# Editing a minibinder against an Asp23/Gls24 family protein

A tyrosine on an exposed β-strand marks the site studied here on the target, an Asp23/Gls24 family envelope stress response protein from Bacillota. All structures are modelled, and every verdict on binding is a prediction drawn from them, not a measurement.

Target, possibly a single domain: MKEFVGGSCYVANEVIDTVIAQAAAKVEGVSQVRGYDAKNGRLKSHYDKLIQTESQDGHLITALTLSVSRDAVIKDVVYQAQVAIKEEVESMFGLVCDRVDVVVI

Starting 78-residue binder: SSSDYDIEIYLELVDATEDELILEAHVKIREKGEEEEDYAIVDIIIKDGDLTLELKDHDGDYDKYKEQLKAFLEHLFQ

Predicted starting complex, target first:
């Protein structure tokens, strides 16, 4: 939930998680984001066990699982994914992204 | 100014593609000091950093609050 002068805004987790998955999938070297259907640009029906996001008082933490292409440096790709996710959720929703936990498979 | 209205917005996902995000805002609007709430449904189309708002439904007098509502929604996505 985000509050502003004269009101409040409630954002469904599916909206936030779509943006997270899209941001991660655009990072060079990311080959798969679990729970995300890159062909159609949409979350899969059981994504909520694979992309886990919690938000409170304008702050957000998220955890996701991705795979990295064979020629990429895993540590660099993970860092770029974390930055991309943080920047996108902060710019789009005005949230403060405290942590992005990434598991590589 | 936004101070004359209490506005509560619920954002849901309508659709997403590689280059577009379409959200639906369910909006409750109440003038401060009044008990009656107005309701609006506004689609928000986000493409390449551009924001487009499309009114889908409303009750009450939308023209009274539409500019304040547009300003609120645009502020949310800055």

Binder I7, I9 and L11, on the first strand, form backbone hydrogen bonds along target G6 to A12, the stretch that includes the tyrosine, Y10. Further along, binder D15 forms a salt bridge with target R42, and the binder's helix covers nearby hydrophobic residues. Each variant is made from and compared with the baseline, the best design so far.

## S2I/L21W

With S2I/L21W, predicted binding is weaker. Binder position 2, in a loop, loses its faint contact with target G6. On the second strand, tryptophan presses against target T18, V19 and Q22, whereas leucine only grazes T18, V19 and M92. It also hydrogen-bonds to Q22, while binder T17 loses its backbone bond to that residue. The added contact brings no net benefit, and neither edit is kept.

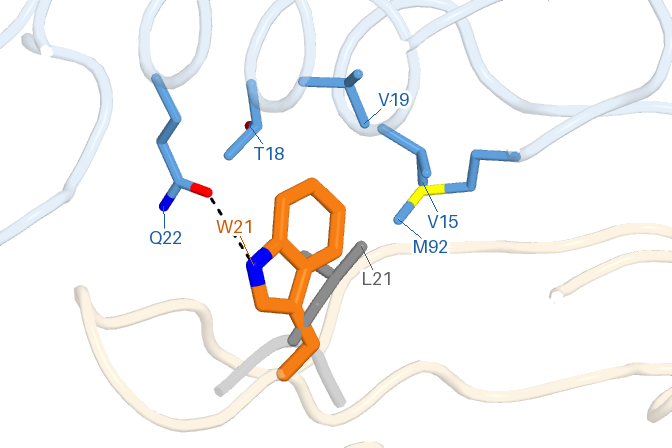
L21W beside target V15, T18, V19, Q22 and M92, with the old side chain gray, the new one orange and target residues blue. In every panel, a dashed line is a polar contact in that particular model; the text goes by what most predictions agree on, which may be fewer bonds.

## I9K/E12L

Predicted affinity falls sharply with I9K/E12L, and the model cannot place the binder reliably. In the baseline, binder I9 pairs with target S8 and Y10 and rests against C9, while binder E12 only brushes target A12 and V15. A charge in place of the packed isoleucine may disrupt the strand pairing, although E12L could contribute.

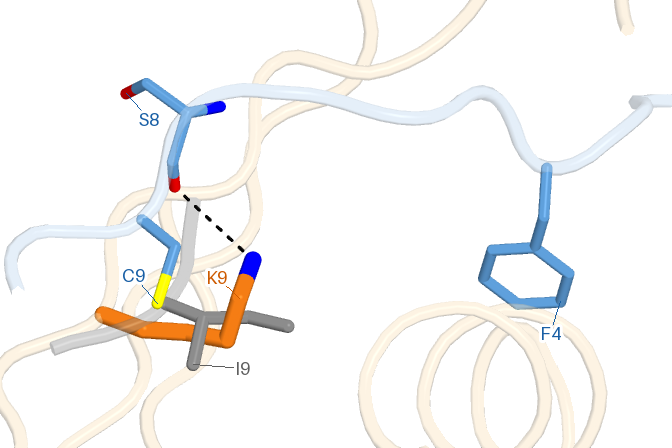
I9K near target F4, S8 and C9.

## E8M/D15N

The E8M/D15N variant is less likely to bind, by the model. Both edits remove first-strand acids: binder E8 lies against target Y10, and D15 pairs with target R42. The variant's position is too uncertain to assign contacts, but neutral asparagine cannot preserve a salt bridge, which is one plausible cost.

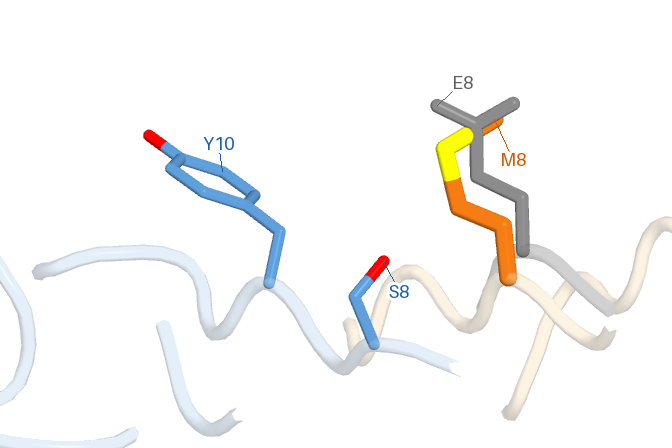
E8M with target S8 and Y10.

## L23I/F77I

L23I/F77I leaves predicted binding about the same, so the baseline stands. Binder I23, on the second strand, still meets target V15, and I77, on the helix, still meets target M92 and F93. These patches seem to accept other hydrophobic shapes. Binder A16 gains a backbone hydrogen bond to target R42 as T17 loses its bond to target Q22.

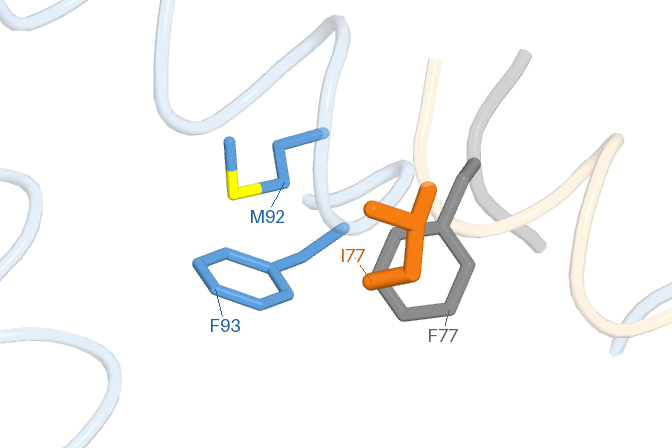
F77I beside target M92 and F93.

## A16Y/T17D

A16Y/T17D is predicted to diminish binding greatly. In the baseline, binder A16, near the end of the first strand, lightly touches target T18, Q22 and the N40 to R42 loop, and the T17 backbone bonds to Q22. The variant yields no dependable arrangement. Tyrosine may crowd this space, but its effect cannot be separated from that of the new charge.

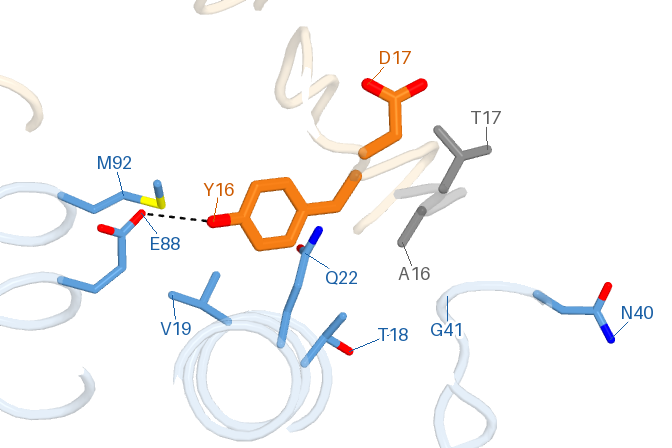
A16Y/T17D among target T18, V19, Q22, N40, G41, E88 and M92.

## E18R/F72W

Predicted affinity hardly moves with E18R/F72W. Binder E18, in a loop, skims target A38 and K39; arginine also reaches K26, N40 and G41, but just as loosely. On the helix, tryptophan at position 72 exchanges contact with target F4 for V5 and G6. The contacts shift without evident gain, and the edits are set aside.

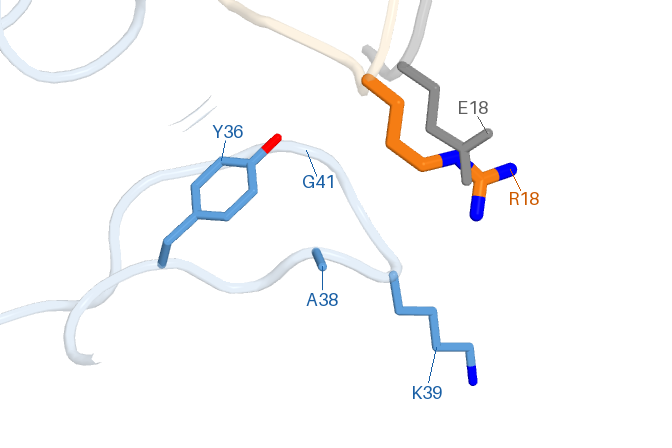
E18R near target Y36, A38, K39 and G41.

## S2Q

S2Q makes no appreciable difference to predicted binding. The binder's terminal loop loses its slight contact with target G6, and binder E8 gains a hydrogen bond to target Y10. Position 2 appears peripheral, and serine stays.

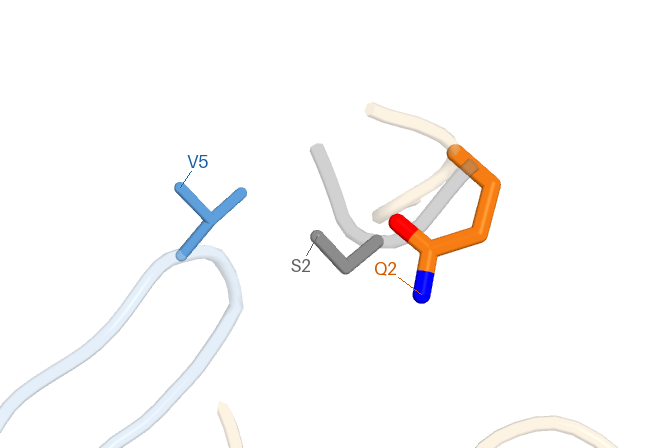
S2Q with target V5.

## E18A/F77W

By the model, E18A/F77W is about as likely to bind as the baseline. Alanine moves the binder loop's light contact from target A38 and K39 to N40 and G41. Binder W77 retains target M92 but loses F93, so the larger ring offers no apparent advantage.

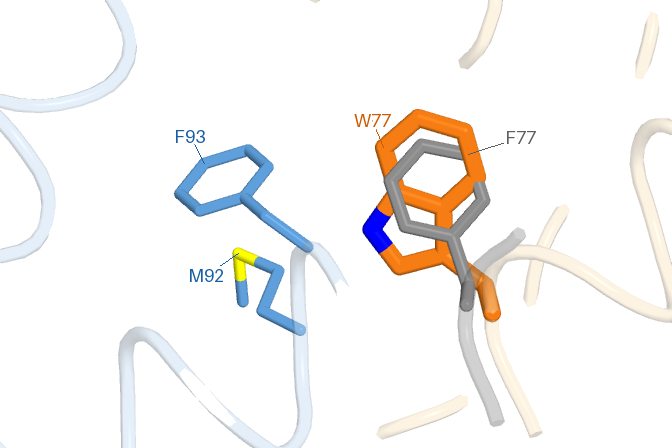
F77W beside target M92 and F93.

## I7K

Predicted binding holds level with I7K. Binder position 7 keeps its backbone pairing with target G6 and S8, and lysine adds a hydrogen bond to the G6 backbone. The charge is presumably tolerated because this position works mainly through its main chain. The baseline is unchanged.

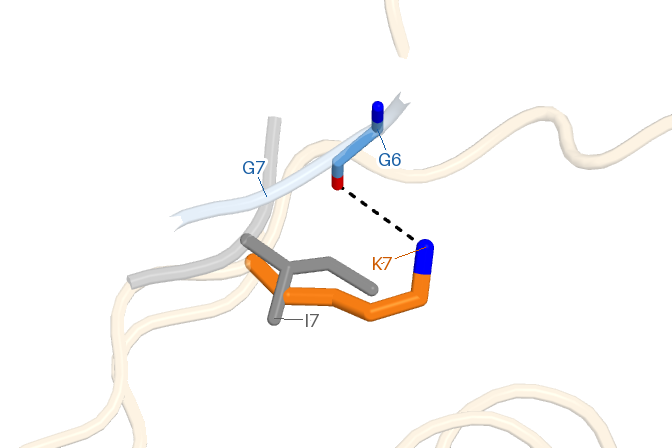
I7K near target G6 and G7.

## L13A

L13A has little effect on predicted affinity. Shortening this first-strand side chain removes its packing against target E14 and leaves a glancing contact with V15. Binder V14 now meets target V15 and T18, and binder A16 meets Q22, while binder L23 leaves V15. This rearrangement may compensate for the missing leucine.

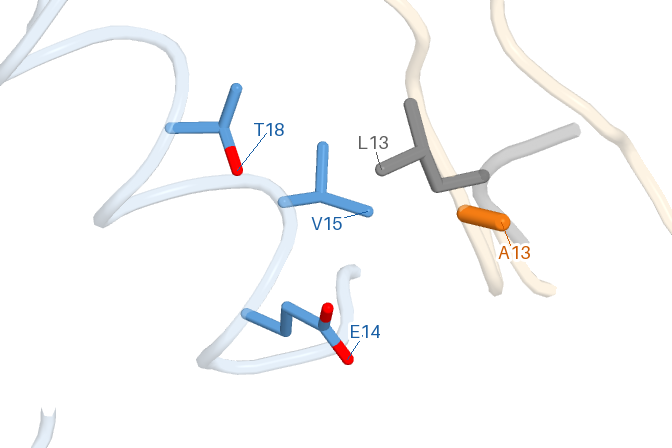
L13A with target E14, V15 and T18.

## E18P

With E18P, predicted binding is stronger, and the variant becomes the baseline. Where glutamate only skims target A38 and K39, proline sits firmly against N40 and G41. Variants carrying arginine or alanine here, each with a second edit, show no gain, so removing the acid seems insufficient. Proline's ring may hold the binder loop in a shape that fits the target loop.

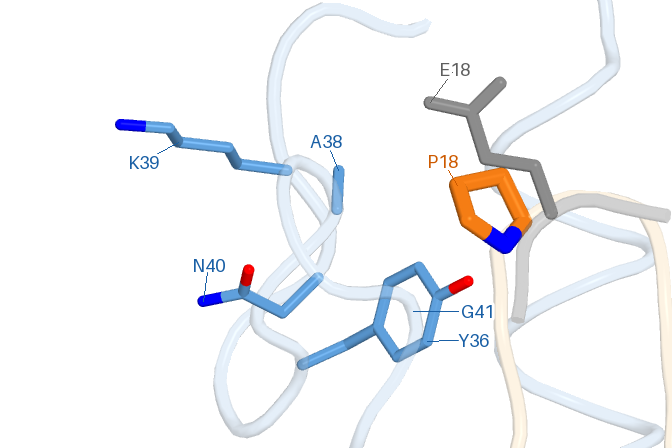
E18P beside target Y36, A38, K39, N40 and G41.

## D6R/I7K

Predicted affinity rises with D6R/I7K, and both edits are carried forward. Early in the first strand, binder D6 scarcely reaches target G6, whereas arginine forms a salt bridge with target E3 and lies against G7. Binder K7 again adds a bond to the G6 backbone, and binder F72 loses contact with target S8. Since I7K alone is neutral on the earlier baseline, the new charge pair is the likelier cause, though the edits may cooperate.

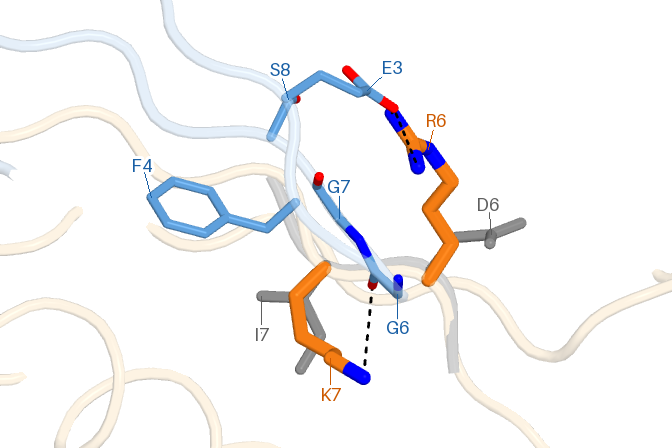
D6R/I7K along target E3, F4, G6, G7 and S8.

## E24R/E54N

E24R/E54N is predicted to boost binding, and both edits join the baseline. These positions, on the binder's second and fourth strands, have no persistent target contact before or after, and binder E8 ceases to lie against target Y10. The contacts do not explain the gain.

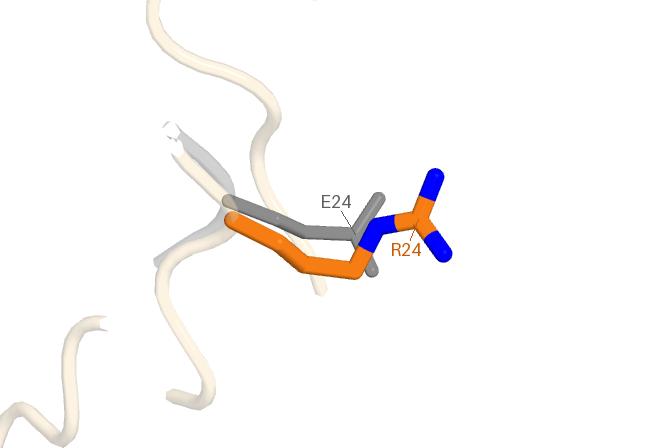
E24R, with no target residue near enough to draw.

## R30K

R30K leaves predicted affinity essentially unchanged and is not kept. The edit preserves the charge at a second-strand position where neither side chain engages the target. Binder F77 loses contact with target M92 at no evident cost.

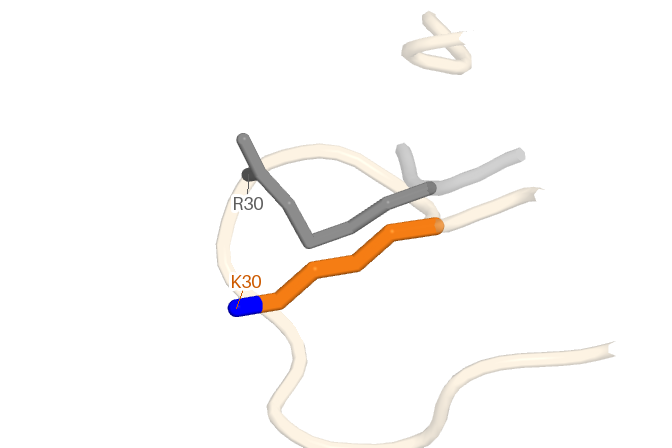
R30K, with no target residue within drawing range.

## D15K/F72I

Predicted binding is much weaker with D15K/F72I. Binder position 15 loses its salt bridge to target R42, and lysine finds no other partner. Binder I72 keeps target F4 but loses G7, and binder K7 loses its extra bond to G6. New contacts from binder I9 to target F4 and binder L76 to target K2 do not compensate. Charge reversal opposite R42 is a likely cause, consistent with E8M/D15N, but neither variant isolates position 15.

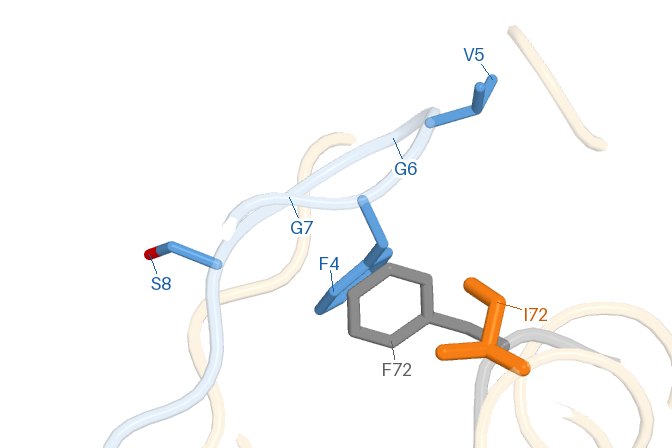
F72I beside target F4, V5, G6, G7 and S8.

## S3N/E12D

For S3N/E12D, predicted binding roughly matches the baseline, which stays in place. Binder position 3, in the terminal loop, has no lasting target contact either way. The shorter acid at position 12 brushes target A12 and V15 just as glutamate does, and binder E8 regains contact with target Y10.

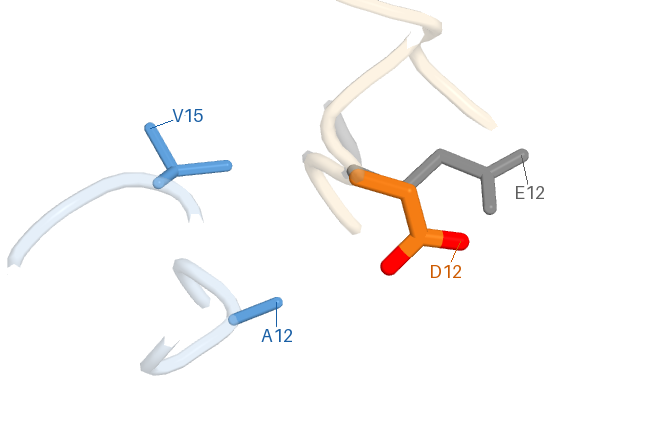
E12D near target A12 and V15.

## D6R/I7K/E18P/E24R/E54N

The best design overall carries D6R/I7K/E18P/E24R/E54N. Its predicted binding is much stronger than that of the starting design, and its interface is modelled with confidence.

Final sequence: SSSDYRKEIYLELVDATPDELILRAHVKIREKGEEEEDYAIVDIIIKDGDLTLNLKDHDGDYDKYKEQLKAFLEHLFQ

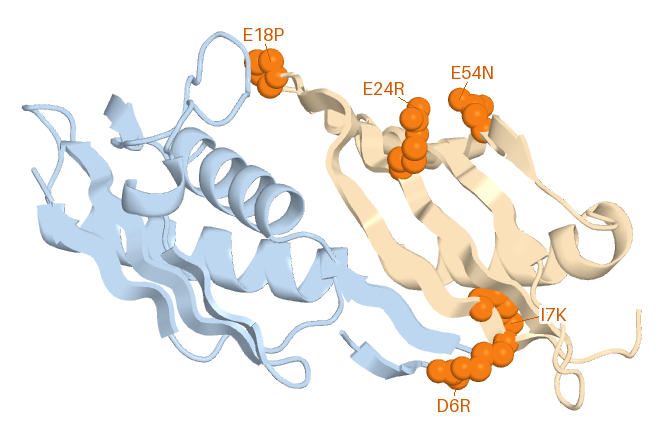
The whole final complex, with the target pale blue, the binder pale orange and side chains that differ from the start as orange spheres.

The predictions favor a binder that pairs a strand with target G6 to A12 through the backbone of positions 7, 9 and 11. Position 7 accepts isoleucine or lysine, while hydrophobic side chains at 9 and 11 cover target C9 and V11, and binder Y10 meets the target tyrosine. Complementary charges flank this pairing: arginine at binder position 6 for target E3, and aspartate at 15 for target R42. Beyond the strand, proline at 18 suits target N40 and G41.

Hydrophobic packing completes the modelled interface. Binder L21 and L23 cover target T18, M92 and V15, while F72 and L76, joined by H75, meet target F4, and F77 meets M92. Variants with other hydrophobic residues at 23, 72 or 77 bring no predicted gain. Away from the interface, R24 and N54 are favored as a pair, for reasons unknown.

The predictions disfavor variants that put a charge at position 9, remove the acid at 15, combine bulk at 16 with an acid at 17, or place tryptophan at 21. Each of these cautions comes from paired edits, so the role of any single side chain remains an inference.